# A nanobody against a DUF5678 domain protein

The binder began on a patch of the target made of a helix, a neighbouring strand and the loops around them. Hydrophobic side chains formed its centre, with charged and polar ones along the rim. The target was a DUF5678 domain-containing protein from a candidate division TA06 bacterium, possibly just one domain of it, and the binder was a 124-residue nanobody.

Target sequence: MAKPTTTKIPGALLDELTAASIDDPKWLAENYSALVRRYPDQFVAVFNKKVVGSHRDISELMRLVDRRLPRVSKLVSTEYLTSKKATVIL

Starting design: EVQLVESGGGLVRAGGSLRLSCAASLRTSGYDIIVMGWFRQDPGKEREFVAAIRWNSGYTSYPDSVKGRFTISKDNARNAVYLQMNNLKPEDTAVYYCAVLAFSDLGSPPEVYWGQGTQVTVSS

Structure prediction before any mutation:
């Protein structure tokens, strides 16, 4: 029916869309051990505190994220999850 | 498809309170709500931002005109938001619209969905 276009998203909601990604790097750091158990030795992409893709190759991960999250793929946080114990100690 | 059901509007004297409700009906489990919120509109004016809540974090946002008087909250199980409006003033009189920004399962960009609006009237 009368559906608003995506070009008519109010600025306040666009700000919230961007803000939804702000804490993702901290969330990644806080959840690193759990994530490496599920996705060992690969890259993950996170948006809005959710894993939205994983792949061993960063270029392939970004292609997958571009398909999954059109328009917001630049907002994802990516991290390589190593199973090597010496590299995860901070 | 997202459908929004709003309720709770009405007539109240200045200084009074109202609580608005909005529930989102999601047809599929693949919709990812990013933010829900409230806007209001006076006749002849553009919609004005009133409140938003980021779905996953719970962080809330308000303009100065309502800060301290309005509180947005959510119920994850019902995909619902509520707007508690306290110490209402005549200038709060408007049609209030619920809004949802969400991804769909169809691989589309995020879209905004609007409710039909509910009238809030604050008399002197």
């Amino acid at each position: 029916m009368a559906k608003p276009t995506t070009t008519k998203i109010p600025g306040a909601l666009l700000d919230e869309l961007t803000a939804a990604s702000i804490d993702d790097p901290k969330w990644l750091a806080e959840n690193y051990s759990a994530l490496v158990r599920r996705y060992p030795d690969q890259f993950v992409a996170v948006f809005n505190k959710k894993v939205v893709g994983s792949h061993r190759d960063i270029s392939e991960l970004m292609r997958l994220v571009d398909r999954r999250l059109p328009r917001v793929s630049k907002l994802v946080s990516t991290e390589y999850l190593t199973s090597k114990k010496a590299t995860v100690i901070l | 498809e997202v459908q929004l059901v709003e309720s709770g509007g009405g007539l109240v004297r200045a200084g009074g309170s109202l609580r608005l409700s909005c529930a989102a009906s999601l047809r599929t489990s693949g919709y990812d709500i990013i933010v829900m919120g409230w806007f209001r509109q006076d006749p002849g004016k553009e919609r004005e931002f009133v409140a938003a809540i980021r779905w996953n974090s719970g962080y809330t946002s308000y303009p100065d005109s309502v800060k301290g008087r309005f509180t947005i909250s959510k119920d994850n199980a019902r995909n619902a938001v509520y707007l508690q409006m306290n110490n209402l003033k005549p200038e709060d009189t408007a049609v209030y619209y619920c809004a949802v920004l969400a991804f769909s399962d169809l691989g589309s960009p995020p879209e905004v969905y609007w409710g039909q609006g509910t009238q809030v009237t604050v008399s002197s």

Residues are numbered sequentially along each chain, not by an antibody scheme. All structures and binding changes here were predicted by computer, and none was measured.

At the start, the binder's Val35, Phe39, Leu101, Val112 and Trp114 covered the target's Ile9, Pro10, Leu13 and Leu17, helped by its Ile34. At the rim, the binder's Asp32 formed a salt bridge with the target's Lys50, while its Arg54 and Ser61 engaged the target's Glu16.

## The edges of the patch

The first step, Phe103→Ile in the binder's CDR3, was worth a look because it left predicted binding about unchanged. The phenylalanine had rested on the target's Phe47 and Leu69, whereas isoleucine reached only Phe47. A smaller hydrophobic side chain apparently sufficed in this setting, but the starting design remained the best so far.

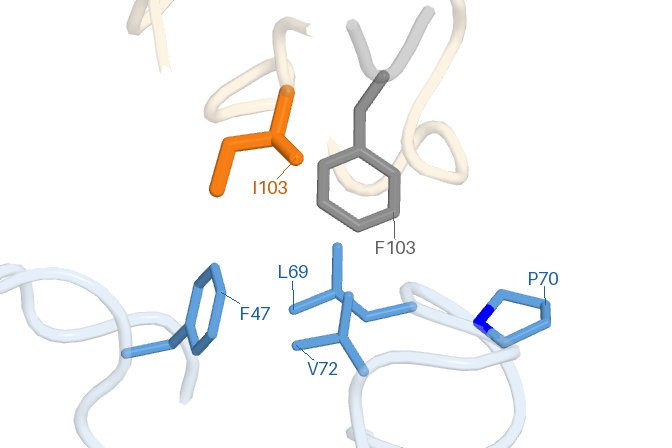
Phe103→Ile near the target's Phe47 and Leu69, with the old side chain gray, the new one orange and target residues blue. Only one of the repeated predictions is pictured each time, with dashes for its possible hydrogen bonds; the description keeps to bonds found in a majority of the models.

Arg54→Gln in CDR2 gave a binder likely on par with the best design so far. Arginine had formed a salt bridge with the target's Glu16 and a hydrogen bond to the backbone of Ala19. Glutamine instead hydrogen-bonded to both the side chain and backbone of Glu16 and lay against Ala19 and Ala20. Neutral hydrogen bonds seemed able to stand in for the charge pair. The replacement was not kept.

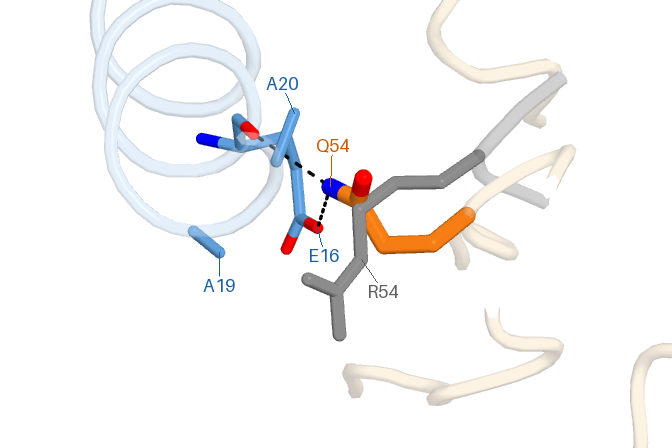
Arg54→Gln beside the target's Glu16, Ala19 and Ala20.

Carrying Asp32→Asn in CDR1 together with Phe103→Lys, the modelled complex appeared far less stable than the best design so far. The variant could not be placed reliably on the target, so its contacts were unknown. One replacement removed the charge that had paired with the target's Lys50, and the other put a charge where a ring had met Phe47 and Leu69. Either could have been responsible, and both were dropped.

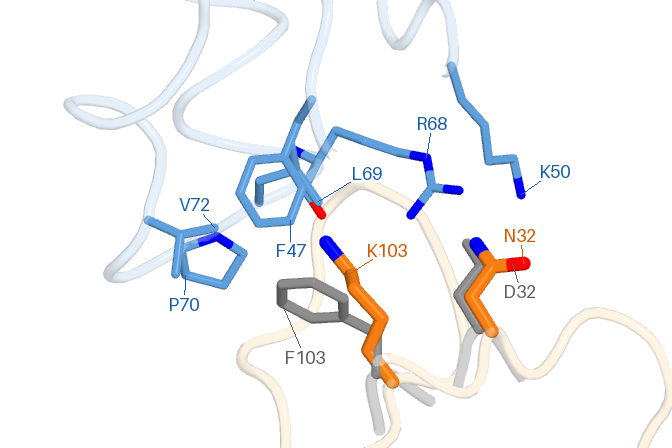
Asp32→Asn and Phe103→Lys, laid onto the earlier design's pose, with the target's Phe47, Lys50 and Leu69.

## Along the CDR3 loop

The predicted consequence of Gly58→Asp in CDR2 with Pro110→Leu in CDR3 was greatly strengthened binding. Position 58 had no lasting contact with the target before or after. Pro110 had only grazed the target, but leucine settled against its Leu17 and Leu69 and made a backbone-to-backbone hydrogen bond with Arg68. Unlike proline, leucine has a backbone NH to donate.

The backbones of the binder's Asp105 and Ser108 also bonded to that arginine, and Phe103 leaned on it, although the binder's Asn56 lost its hold on the target's Asn48. The contacts pointed to position 110, but this step could not separate the two replacements. Both were carried forward as the best design so far.

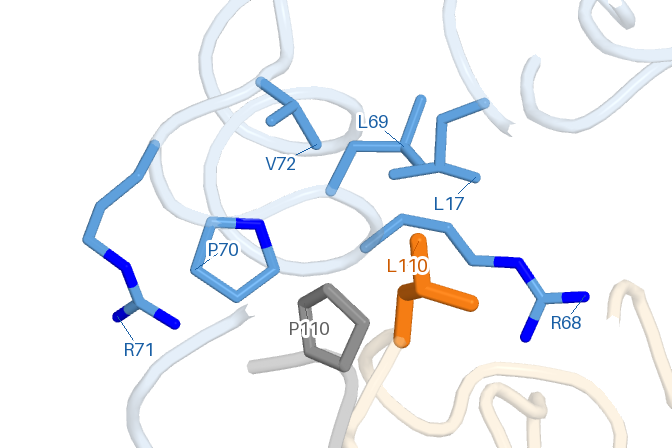
Pro110→Leu among the target's Leu17, Arg68 and Leu69.

Leu106→His in CDR3 deserved attention because it severely impaired predicted binding. Leucine had merely brushed the target's Arg68, and histidine made no persistent contact. However, the binder's Asp105 and Ser108 lost their backbone bonds to Arg68, with only one new bond, from Ser104, in exchange. Leu106 may have helped to shape the loop, and it was retained.

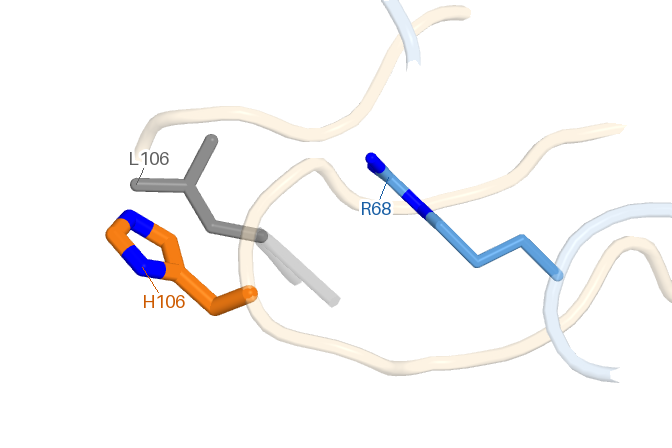
Leu106→His near the target's Arg68.

Asp105→Ser, one position earlier, likely made a far poorer binder than the best design so far. Aspartate had bonded to the target's Arg68 through its backbone, which serine could in principle also do. Yet that bond vanished, as did the one from the binder's Ser108. The aspartate side chain perhaps steadied the loop, or its negative charge suited the nearby arginine. It stayed.

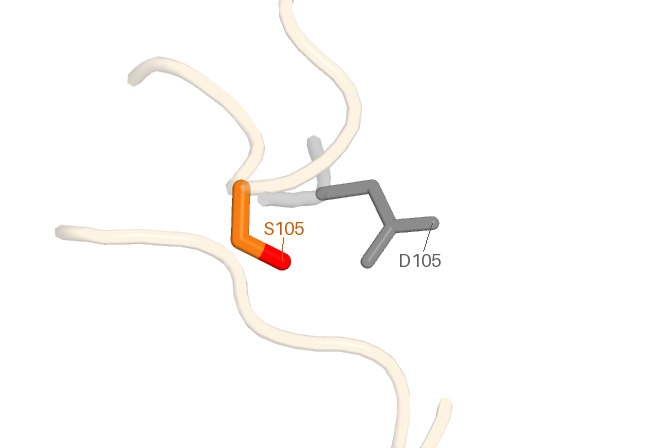
Asp105→Ser, with no target residue close enough to be drawn.

With Phe103→Leu, the predicted complex looked much less stable than the best design so far. Leucine kept the ring's contacts with the target's Arg68 and Leu69 and added Val52, so its own packing did not explain the decline. Again the binder's Asp105 and Ser108 let go of Arg68. Isoleucine had been tolerated here in the starting design, which suggested that the ring mattered more once the loop lay against the arginine. Leucine was rejected.

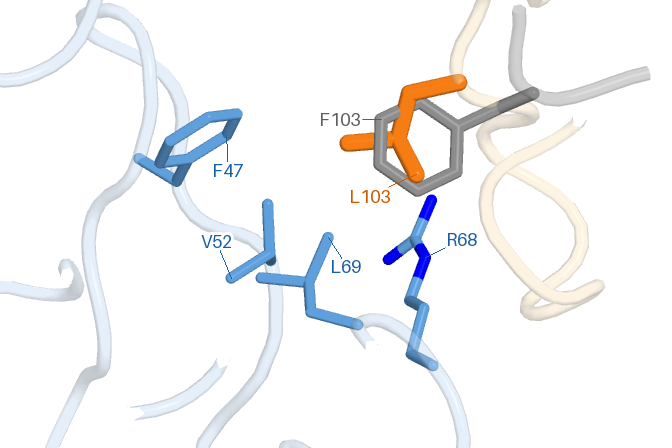
Phe103→Leu with the target's Phe47, Val52, Arg68 and Leu69.

Phe103→Thr resulted in sharply weakened predicted binding, and no dependable arrangement of the complex emerged. Threonine is small and partly polar, and it probably could not replace the broad surface that the ring had laid against the target's Arg68 and Leu69. The binder kept Phe103.

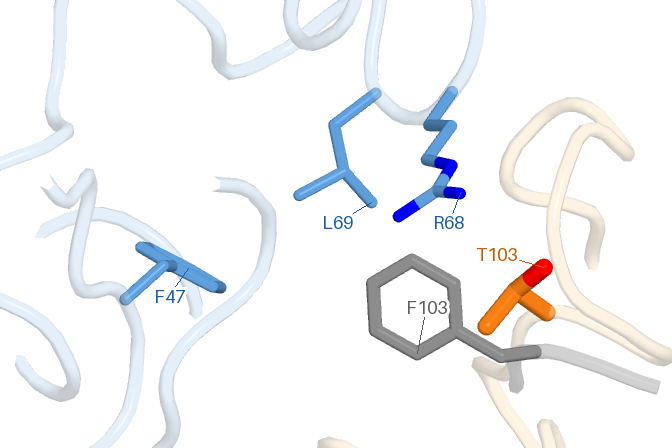
Phe103→Thr with the target's Phe47, Arg68 and Leu69.

## The Glu16 helix and the hydrophobic centre

Arg54→Ser merited a look because it improved predicted binding. Arginine's salt bridge with the target's Glu16 gave way to hydrogen bonds from both the side chain and backbone of serine. The binder's Asn56 regained its bond to the backbone of the target's Asn48, and Val35 reached the target's Leu17, though the binder's Asp105 lost its bond to Arg68. Since glutamine had only matched arginine, serine's small size probably helped CDR2 to settle. This became the best design so far.

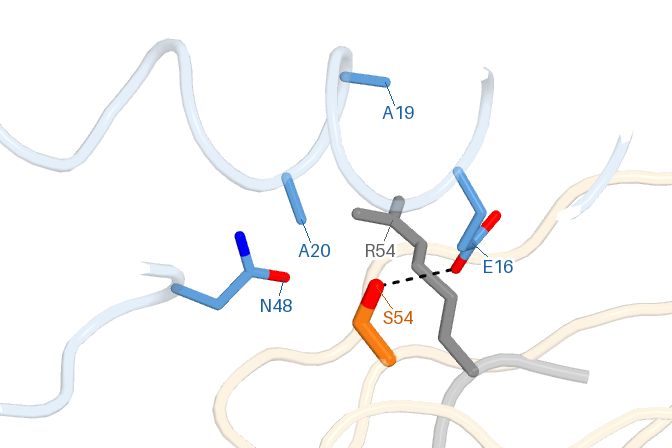
Arg54→Ser with the target's Glu16, Ala19, Ala20 and Asn48.

Leu101→Phe with Tyr113→Ile, both in CDR3, gave what was likely a much poorer binder than the best design so far. Leu101 had spanned the target's Ile9, Leu13 and Leu17, whereas phenylalanine met only Leu13. Position 113 had no regular contact in either form, and two hydrogen bonds from CDR2 were lost. The rigid ring may have fitted the centre badly, but an indirect effect of Ile113 could not be excluded. Neither was kept.

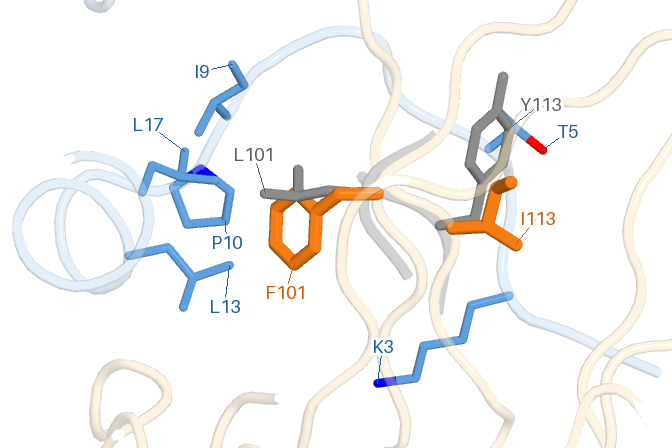
Leu101→Phe and Tyr113→Ile with the target's Ile9, Pro10, Leu13 and Leu17.

Carrying the reversion Leu110→Pro, the complex was predicted to be far less stable than the best design so far. In that design, leucine lay on the target's Phe47 and Leu69 and bonded to the backbone of Arg68. Proline lost all of this and only skimmed Ile9 and Pro70. Because the binder's Asp58 was still present, this step isolated position 110 and supported leucine as a main source of the earlier gain. Leu110 stayed.

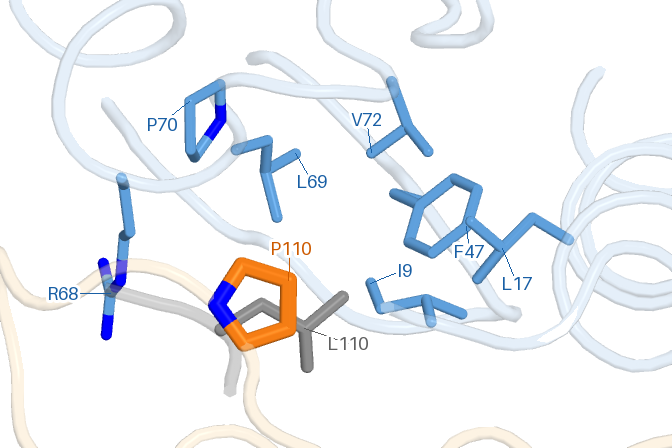
Leu110→Pro with the target's Ile9, Phe47, Arg68, Leu69 and Pro70.

The computed effect of Ser54→Met with Ser61→Thr, both in CDR2, was greatly weakened binding. Methionine lay against the target's Glu16 and Ala20 but made neither of serine's hydrogen bonds. Threonine kept the bond from position 61 to Glu16 and added some packing. The binder's Val35 and Asn56 also lost contacts. A nonpolar side chain beside the glutamate was a plausible cause, though the pair was not separated. Both were discarded.

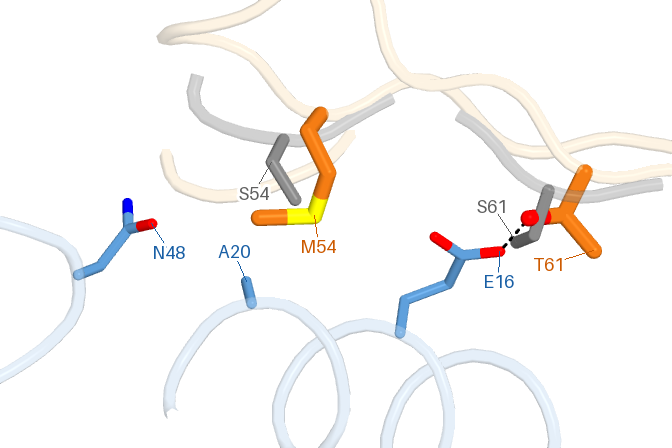
Ser54→Met and Ser61→Thr with the target's Glu16, Ala20 and Asn48.

## The strand side and the surrounding loops

Ile34→Phe in CDR1 was of interest because it was predicted to improve binding. Isoleucine had touched only the target's Asn48, while the ring spread across Phe47, Asn48, Lys50 and Val52. The binder's Asn56 now also rested on Lys50, and Asp105 recovered its backbone bond to Arg68. The larger side chain seemed to cover a mostly nonpolar surface that isoleucine had left open. This variant became the best design so far.

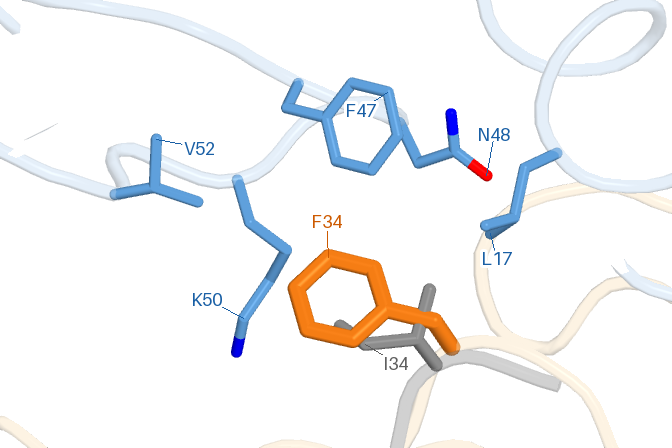
Ile34→Phe with the target's Phe47, Asn48, Lys50 and Val52.

Leu110→Phe likely gave a poorer binder than the best design so far. The ring kept leucine's contacts with the target's Ile9 and Leu69 and the backbone bond to Arg68, and it added Leu17, Pro70 and Val72. The contacts alone did not explain the loss, although the extra bulk may have strained the fit. Leucine was retained.

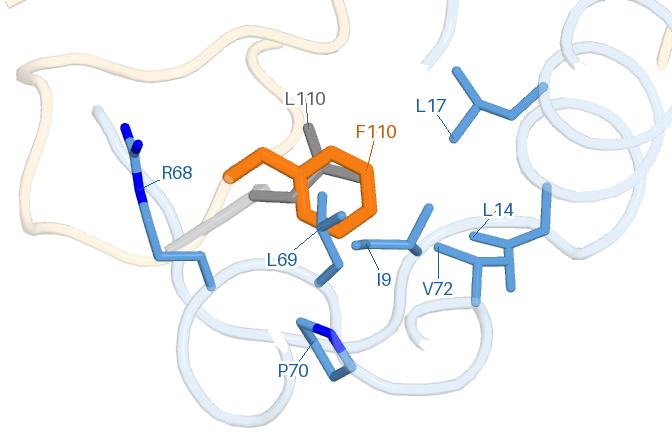
Leu110→Phe with the target's Ile9, Leu17, Leu69, Pro70 and Val72.

With Asn56→Gln in CDR2, the modelled complex appeared much less stable than the best design so far. Glutamine still lay against the target's Lys50 but no longer bonded to the backbone of Asn48, and the binder's Ser54 lost a hydrogen bond to Glu16. One extra methylene probably carried the amide past its partner and disturbed the loop. Asn56 stayed.

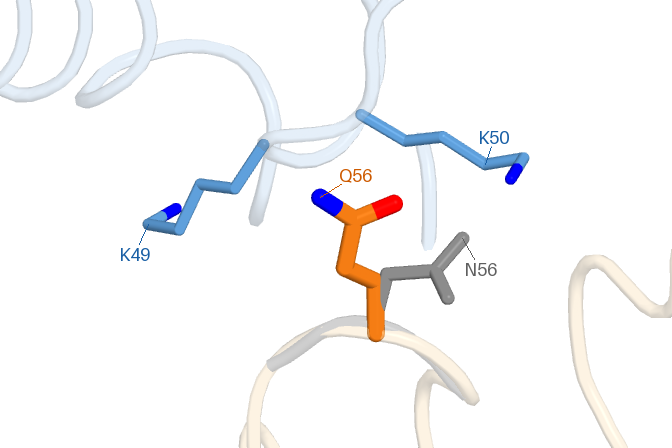
Asn56→Gln near the target's Lys49 and Lys50, with the old binder laid onto the new pose.

The expected consequence of Ser61→Gly was preserved binding. Glycine gave up serine's hydrogen bond to the target's Glu16, and the binder's Ser54 lost one too. Meanwhile the binder's Tyr59 shifted from Glu16 to the target's Ala20 and bonded to Asp23, which may have compensated. The best design so far was unchanged.

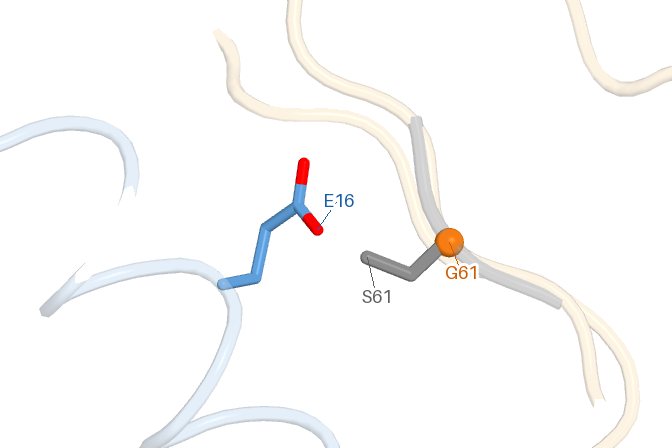
Ser61→Gly beside the target's Glu16.

Ser61→Glu with Gly107→Asp in CDR3 was worth examining because it hardly moved predicted binding. Glutamate lost serine's hydrogen bond and made only glancing contact with the target's Glu16. Aspartate, like glycine before it, merely skirted Arg68 and formed no salt bridge. Both positions seemed peripheral enough to accept a charge, and the pair was not adopted.

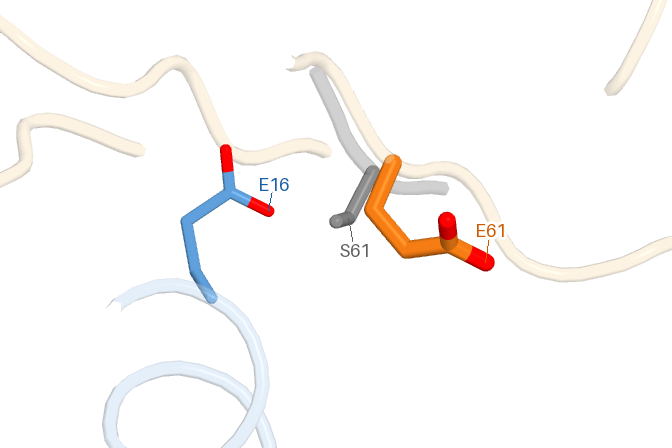
Ser61→Glu beside the target's Glu16.

## What the target wanted

The best design overall carried Ile34→Phe, Arg54→Ser, Gly58→Asp and Pro110→Leu. It was predicted to bind far better than the starting design, with a confidently modelled interface.

Final design: EVQLVESGGGLVRAGGSLRLSCAASLRTSGYDIFVMGWFRQDPGKEREFVAAISWNSDYTSYPDSVKGRFTISKDNARNAVYLQMNNLKPEDTAVYYCAVLAFSDLGSPLEVYWGQGTQVTVSS

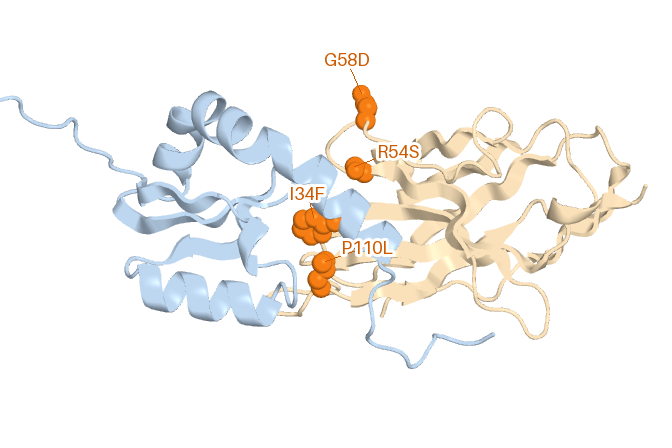
The whole final complex, with the target pale blue, the binder pale orange and the side chains that differ from the start shown as orange spheres.

The predictions favored a hydrophobic centre, with the binder's Leu101 over the target's Ile9, Leu13 and Leu17. The binder's Val35, Phe39, Val112 and Trp114 surrounded it but were never varied. Toward the target's strand, the preference was for aromatic rings at binder positions 34 and 103. Position 110 did best with leucine, which packed on the target's Leu69 and bonded to the backbone of Arg68. The binder's Asp105 and Leu106 appeared to support this part of CDR3.

At the polar rim, the predictions favored short hydrogen-bonding side chains: serine at 54 for the target's Glu16, and asparagine at 56 for the backbone of Asn48. The binder's Asp32 kept its salt bridge with the target's Lys50 but was never tested alone, while position 61 was permissive.

The replacements to avoid were proline or phenylalanine at 110, leucine or threonine at 103, serine at 105, histidine at 106 and glutamine at 56. Lysine at 103, phenylalanine at 101 and methionine at 54 were also suspect, though each was tried only in a pair. Across these predictions, a side chain that fitted and kept the neighbouring backbone bonds in place tended to do better than one that simply touched more of the target.